Student: What is the target?

Tutor: An archaeal protein containing a rubredoxin-like domain. The site centres on a loop near its N-terminus and the following strand.

Student: The target sequence is: MPLKIPESMDTCLYFTNRSVGEGQVMAWVYRKPCPQCKKATMGKPVVKGKVKSRATEYVCPVCGYTEQKTEHEESLNLEAQYTCPECGKQGESSAPYKRKKYKGVLSFVVECVHCQALIPVTKKLKKIKYTKKN

The starting 92-residue minibinder is: GEYERHMRRLLEEFRRDAEAVGRELGLERAAELAAEIMEEEMRMAEAGEVVEDEPDEMLDRVLERVGAEGPEAEEFKRRVKNLMMKMQMKMQ

Predicted structure:
Amino acid sequence: MPLKIPESMDTCLYFTNRSVGEGQVMAWVYRKPCPQCKKATMGKPVVKGKVKSRATEYVCPVCGYTEQKTEHEESLNLEAQYTCPECGKQGESSAPYKRKKYKGVLSFVVECVHCQALIPVTKKLKKIKYTKKN
Amino acid sequence: GEYERHMRRLLEEFRRDAEAVGRELGLERAAELAAEIMEEEMRMAEAGEVVEDEPDEMLDRVLERVGAEGPEAEEFKRRVKNLMMKMQMKMQ
């Protein structure tokens, strides 16, 4: 079954679509249902009607179950559709939703299913697409 | 060229749609500011500079700067985040 591309940010914690070298990566992370009650997805706390986007925890808005930010996020998967910058083939893959250093830059790293090249999704845009003029 | 025209169209579409959200929610100044920030981030990205804003943090700063809070502000964030995602999906 092909990966399902999200239709809105209501269901996602993260979304990006960017060029990587000669390739491209569209990647996202779906919100996770509460493991305790399953009646809502985990999200940041809401205090007096305001979402606390910088909170260090995720909570279930229905039952109050709470996880630390890092624990919650590292339990999630980043899903990706890509055109590999090394081999040029299209594919779908997933990786843990956890950044690690890749060539000196914090990145999510997805592996090409065809050639096993590592495809980085950097935390920051290090450089606008490097346009090759041929 | 063609890439520059495509990006310009996407930014104009975003601005138009964000301004419509702003009019519906009484947050016209927030919509103007969000569009200005997106245009600046695109210019920075085209120049090879690092663009680092998370959408939630950017929109929280926008709303704080115009002094907006409450249900209209949260709905503005939700709808503009969706507009940003839609724009990103078209960036190819």

Tutor: Its fourth helix lies against target E7 to D10 and F15, and a binder loop reaches target K124 and L125. Structures and outcomes here are all computed, with nothing measured in a lab.

Student: Binder loop residue V51 grazes target K124 and L125. Does V51N make predicted binding better or worse?

Tutor: Better, so it becomes the running best. N51 has no steady contact, but the pose shifts: binder M7 and L11 reach target Y130, and binder E52 reaches target Y14. The benefit seems indirect.

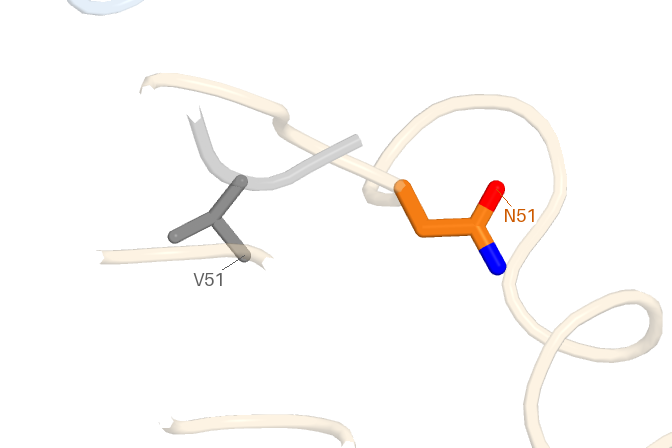
V51N, with the old binder overlaid on the new pose: old side chains are gray, new ones orange and target residues blue, though none is near enough here. Here and below, any dashes link polar atoms that lie close in one sampled model; the text follows the consensus of the predictions, so the two can differ.

Student: Binder R16 and A35 lack steady contacts, A45 touches target I128, and D56 touches target S53. Could R16K, A35V, A45G and D56E weaken the interaction?

Tutor: Yes, greatly, in the prediction. E56 still touches S53, but G45 loses I128, and the shifted pose gives up the previous trial's gains. No single change can be blamed.

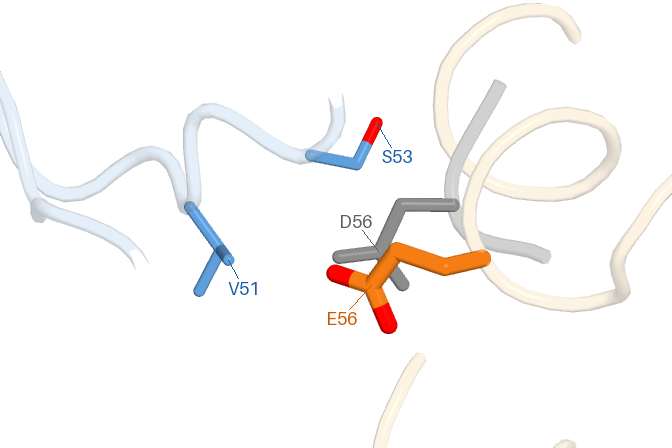
D56E with target V51 and S53.

Student: Binder M7 touches target Y130, E52 binds target Y14, T16 and R18, E74 touches target K50, and M85 rests on target P6 to M9 and F15. Do M7K, E52A, E74M and M85I make a stronger partner?

Tutor: No, a far weaker one is predicted, with no reliable pose. Removing E52's hydrogen bonds and salt bridge while branching the side chain at 85 may be responsible.

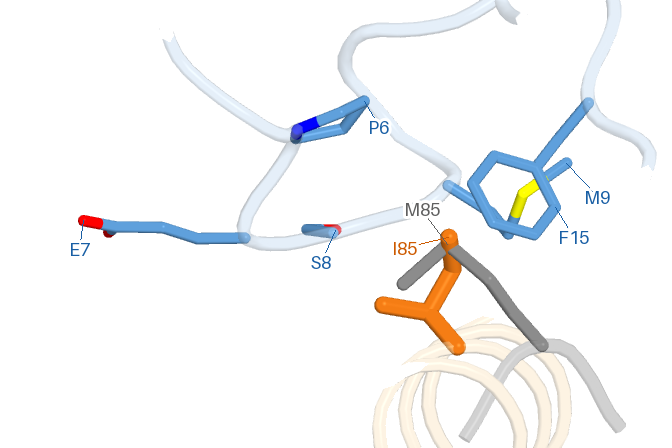
M85I with target P6 to M9 and F15.

Student: Binder E4, E46 and G48 graze target Y130, I128 and L125, respectively, and M85 covers that same patch. Do E4L, E46I, G48A and M85A strengthen or weaken the complex?

Tutor: They are predicted to weaken it greatly, leaving the pose uncertain. Alanine probably cannot cover the patch, though the other changes may contribute.

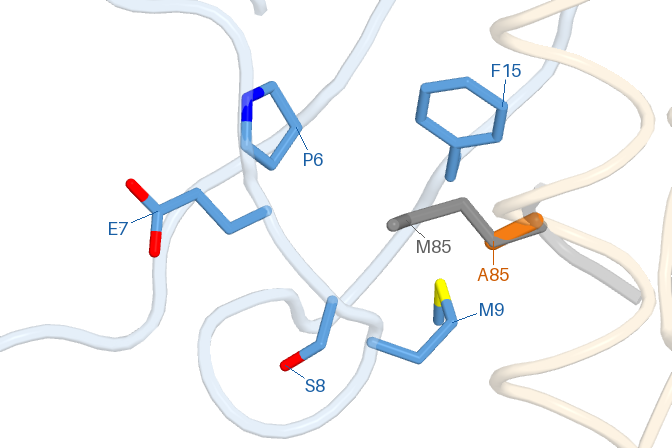
M85A with target P6 to M9 and F15.

Student: Binder A47 lacks steady contacts, G48 grazes target L125, R78 forms a salt bridge with target D10, and M89 touches target F15. How do A47W, G48Q, R78N and M89E affect binding?

Tutor: Very unfavourably, by prediction, with no dependable pose. Plausible causes include losing the salt bridge, putting charge against F15 and crowding the loop.

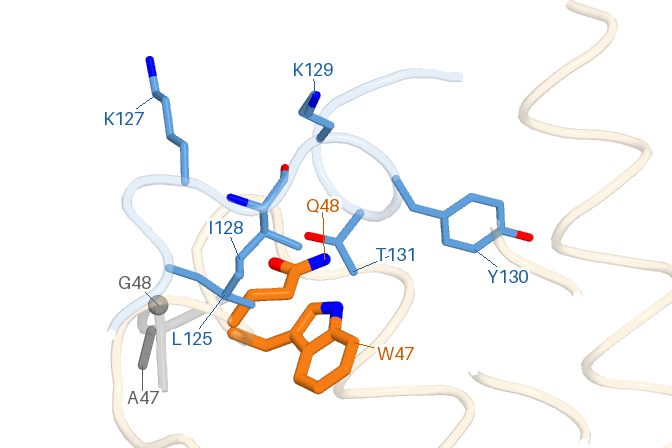
G48Q and A47W, overlaid on the earlier pose, with target L125 and K127 to T131.

Student: Binder R8, in the first helix, skims target Y130. Is binding better or worse with R8N?

Tutor: Neither; predicted binding is about equal. N8 also skims Y130, suggesting arginine adds little in this pose.

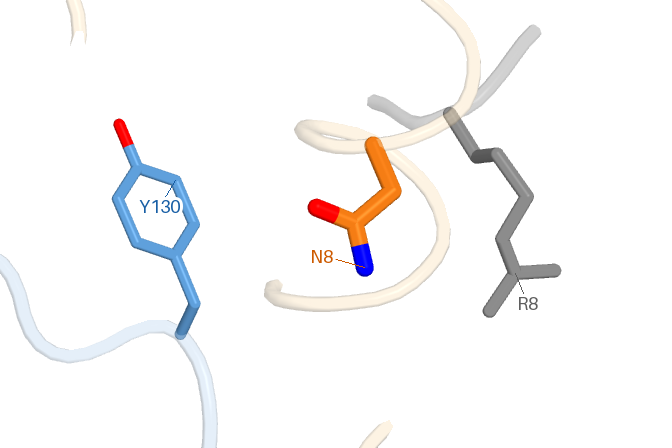
R8N with target Y130.

Student: Binder K86, in the fourth helix, brushes target E7. Could K86Y weaken the interaction?

Tutor: Yes, it is expected to. Y86 hydrogen-bonds to E7's backbone, but the pose shifts and contacts with target Y130 and I128 go, apparently outweighing that bond.

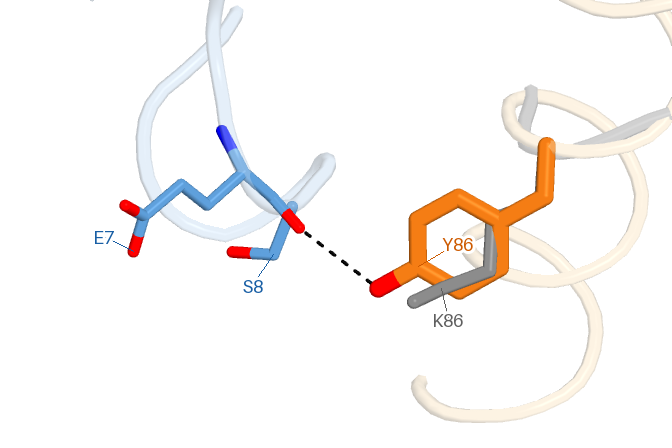
K86Y with target E7 and S8.

Student: Binder E46 grazes target I128, E52 binds target Y14, T16 and R18, K81 touches target M9, and M89 touches target F15. Do E46R, E52R, K81E and M89Q give a stronger partner?

Tutor: No, a much weaker one is predicted. E81 keeps M9, and Q89 adds target M26 and a hydrogen bond to target P6's backbone. However, the pose shifts, R46 loses contact and R52 touches only target L125. Reversing the charge beside R18 may be costly.

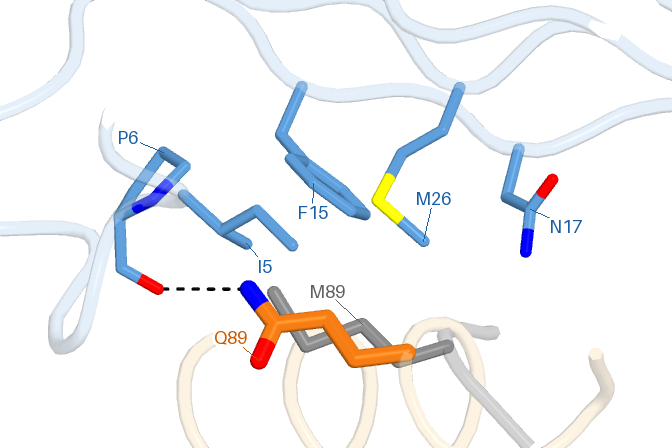
M89Q with target I5, P6, F15, N17 and M26.

Student: Binder M7 and R8 meet target Y130, E54 grazes target K44 and S53, and K81 touches target M9. Do M7Y, R8K, E54I and K81R strengthen or weaken the complex?

Tutor: The modelled complex weakens greatly. I54 and R81 touch M9, but R81 sits near positive target R31. Contacts with Y130 and binder E52's salt bridge disappear, so repulsion and lost contacts could both matter.

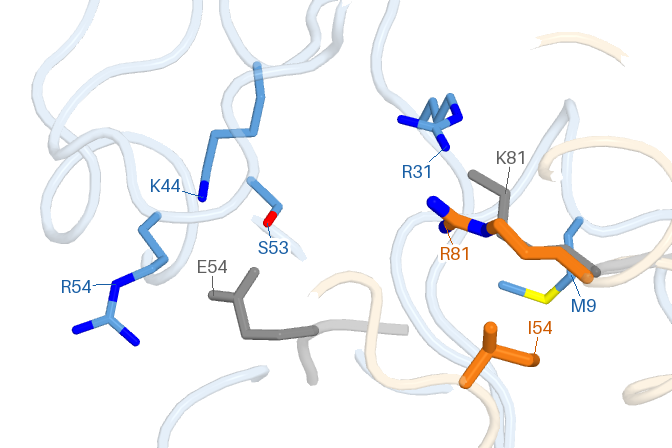
K81R and E54I with target M9, R31, K44, S53 and R54.

Student: Binder M85 rests on target P6 to M9 and F15. What is the effect of M85F?

Tutor: Favourable: predicted binding improves, giving a new running best. F85 touches the same residues, and its flat, rigid ring probably fills this largely nonpolar patch better. Binder R8 and E46 also gain hydrogen bonds to target Y130's backbone.

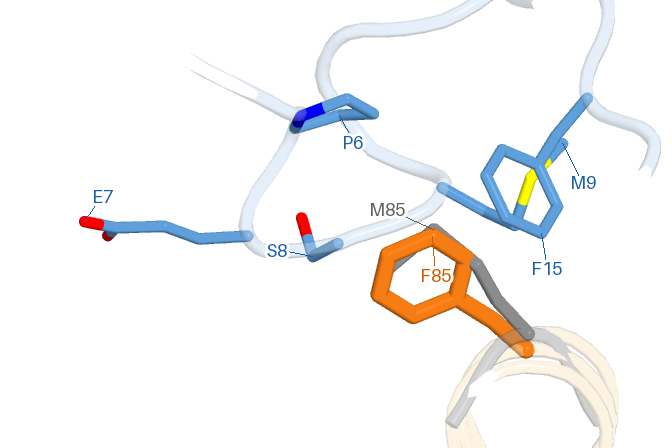
M85F with target P6 to M9 and F15.

Student: Binder E52 now hydrogen-bonds to target T16, pairs with target R18 and touches target L125. Is E52D better or worse?

Tutor: Worse, in the prediction. D52 keeps T16 and R18 and swaps L125 for target Y14, while several contacts with target Y130 vanish. The shorter side chain may tug the binder out of position.

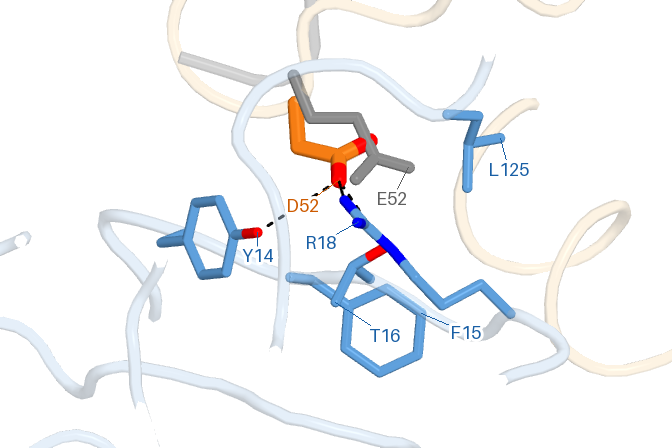
E52D with target Y14 to T16, R18 and L125.

Student: Besides those E52 contacts, binder D56 touches target S53, R78 pairs with target D10, and N82 hydrogen-bonds to target M9 and D10. Could E52Y, D56N, R78Y and N82D weaken the interaction?

Tutor: Yes, a large loss is predicted. Y52 packs broadly and Y78 hydrogen-bonds to D10, but both salt bridges go. N56 only grazes S53, and D82 keeps M9 but loses D10. This acidic spot probably prefers a positive neighbour to another acid.

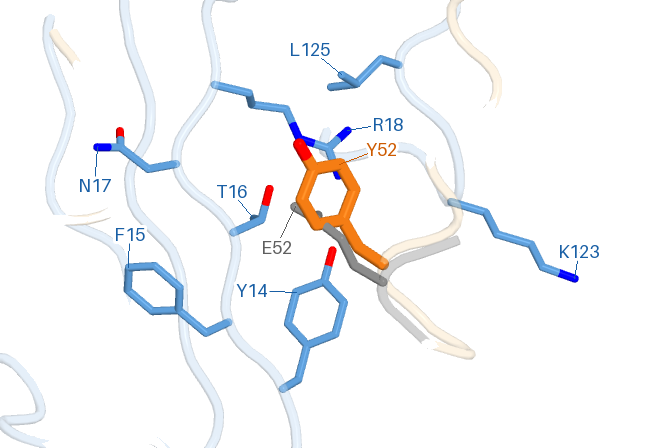
E52Y with target Y14 to R18, K123 and L125.

Student: Binder R8 and A45 hydrogen-bond to the backbones of target Y130 and I128, respectively, F85 fills its patch, and Q92 touches target N17 and Q24. Do R8E, A45V, F85I and Q92S make a stronger partner?

Tutor: No, a far weaker one is expected, and the pose is unresolved. Isoleucine at 85 is again a suspect, but never appears alone.

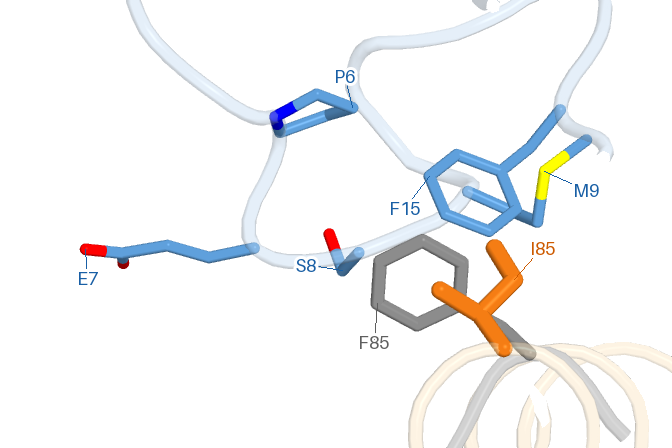
F85I with target P6 to M9 and F15.

Student: Binder E52 meets target T16, R18 and L125, P55 lacks steady contacts, D60 grazes target K50 and S53, and Q88 meets target F15 and N17. Do E52D, P55S, D60E and Q88H strengthen or weaken the complex?

Tutor: They are predicted to strengthen it, and all four enter the running best. The pose shifts: D52 makes a backbone hydrogen bond with target L13 and a salt bridge with target R31, while binder G48 and E49 reach target T16 and Y14. E60 hydrogen-bonds to S53, H88 keeps its partners, and S55 makes no steady contact. Contacts with target Y130 are lost, perhaps offset by the loop's new fit along the strand. E52D hurt alone, so context seems to matter.

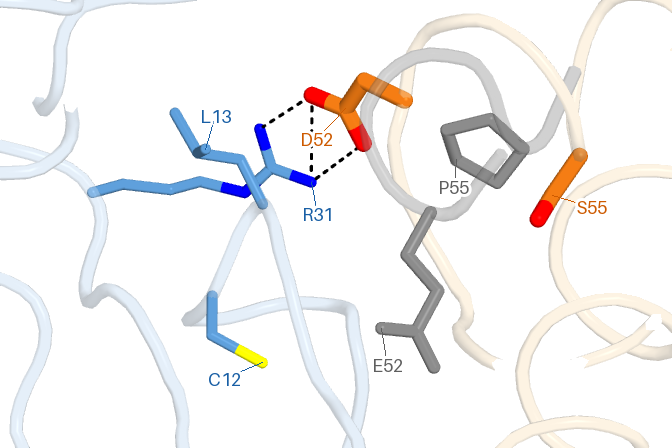
E52D and P55S, with the old binder overlaid on the new pose, beside target C12, L13 and R31.

Student: Binder A47 brushes target L125. How does A47N affect binding?

Tutor: Predicted binding is essentially unaltered. N47 also just brushes L125, so the added amide seems to find no partner.

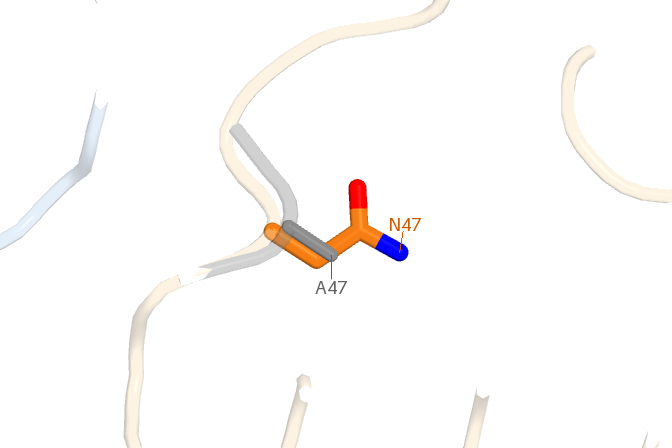
A47N, with no target residue near enough to draw.

Student: Is A47G, at that same marginal contact, better or worse?

Tutor: Neither, by prediction. G47 still grazes L125, suggesting the side chain contributes little.

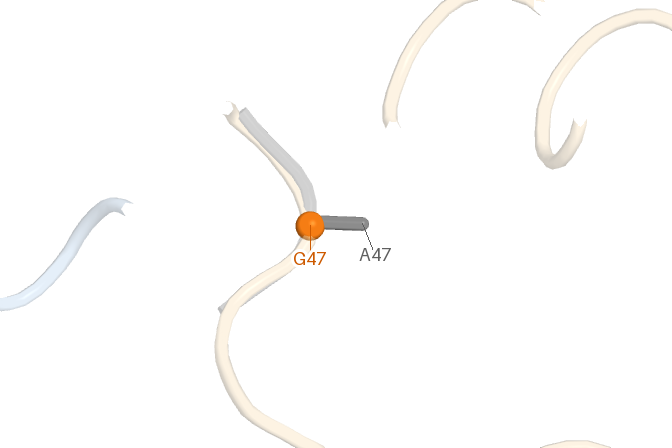
A47G, with no target residue near enough to draw.

Student: Binder E49 binds target Y14, R18 and R99, E54 pairs with target K123, E60 bonds to target S53, and R78 pairs with target D10. Could E49D, E54Q, E60D and R78A weaken the interaction?

Tutor: Yes, severely, in the prediction. D49 pairs with R99 and K123 but leaves Y14, Q54 only grazes S53, D60 moves to target K50, and A78 loses contact. Several lost anchors probably add up.

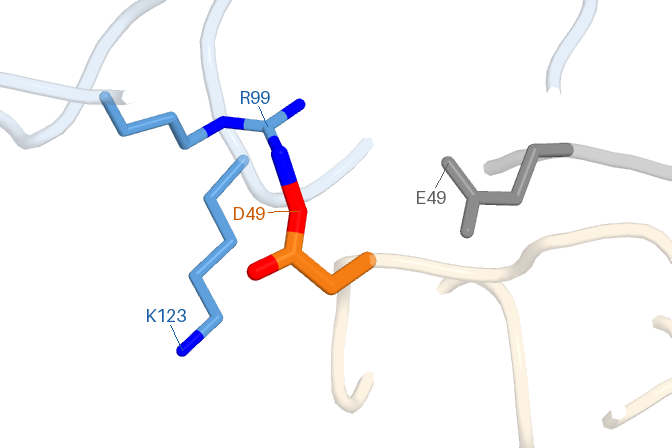
E49D, with the old binder overlaid on the new pose, beside target R99 and K123.

Student: Binder E49 packs against and hydrogen-bonds to target Y14, and pairs with target R18 and R99. Does E49V give a stronger partner?

Tutor: No, an equivalent one is predicted. V49 keeps only the packing on Y14, so the polar contacts appear dispensable.

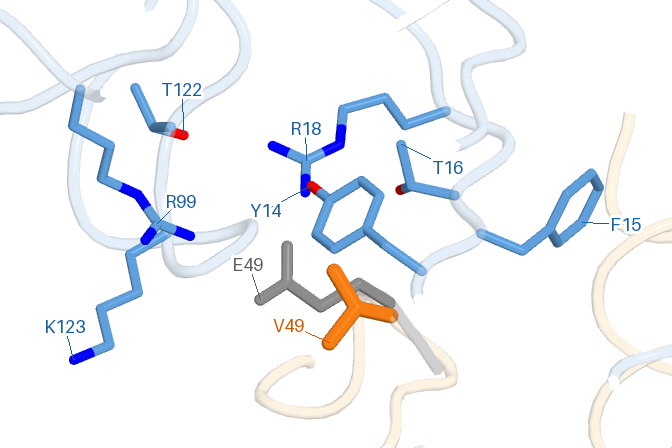
E49V with target Y14 to T16, R18, R99, T122 and K123.

Student: Binder F85 covers target P6 to M9 and F15. Does F85E strengthen or weaken the complex?

Tutor: It is predicted to weaken it greatly, leaving no trustworthy pose. Glutamate likely buries a charge against nonpolar groups, near acidic target E7.

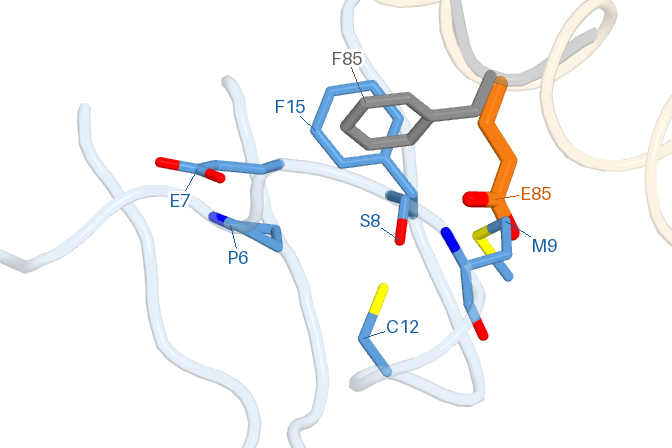
F85E, overlaid on the earlier pose, with target P6 to M9, C12 and F15.

Student: Which design is best overall?

Tutor: The one carrying V51N, M85F, E52D, P55S, D60E and Q88H, with a confidently modelled interface and far better predicted binding than the start: GEYERHMRRLLEEFRRDAEAVGRELGLERAAELAAEIMEEEMRMAEAGEVNDDESDEMLERVLERVGAEGPEAEEFKRRVKNLMFKMHMKMQ

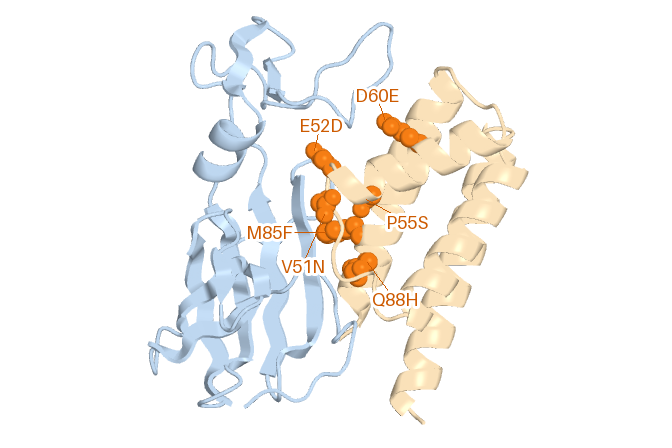
The final complex, target pale blue and binder pale orange, with side chains that differ from the start as orange spheres.

Student: What does this target want from a binder?

Tutor: The predictions favour a large nonpolar side chain at binder 85, with phenylalanine the best tried, against target P6 to M9 and F15, and H88 and M89 also covering F15. Binder R78 and N82 complement target D10, although neither is changed alone.

They also favour binder residues 48 to 52 lying along target L13 to T16, held by backbone hydrogen bonds, with acids at binder 52 to 54 facing target R31, K44, K69 and K123. Binder 47 tolerates asparagine or glycine, and 49 tolerates valine.

Avoid glutamate at 85 and tyrosine at 86. Be wary of small or branched residues at 85, and of removing several salt bridges together.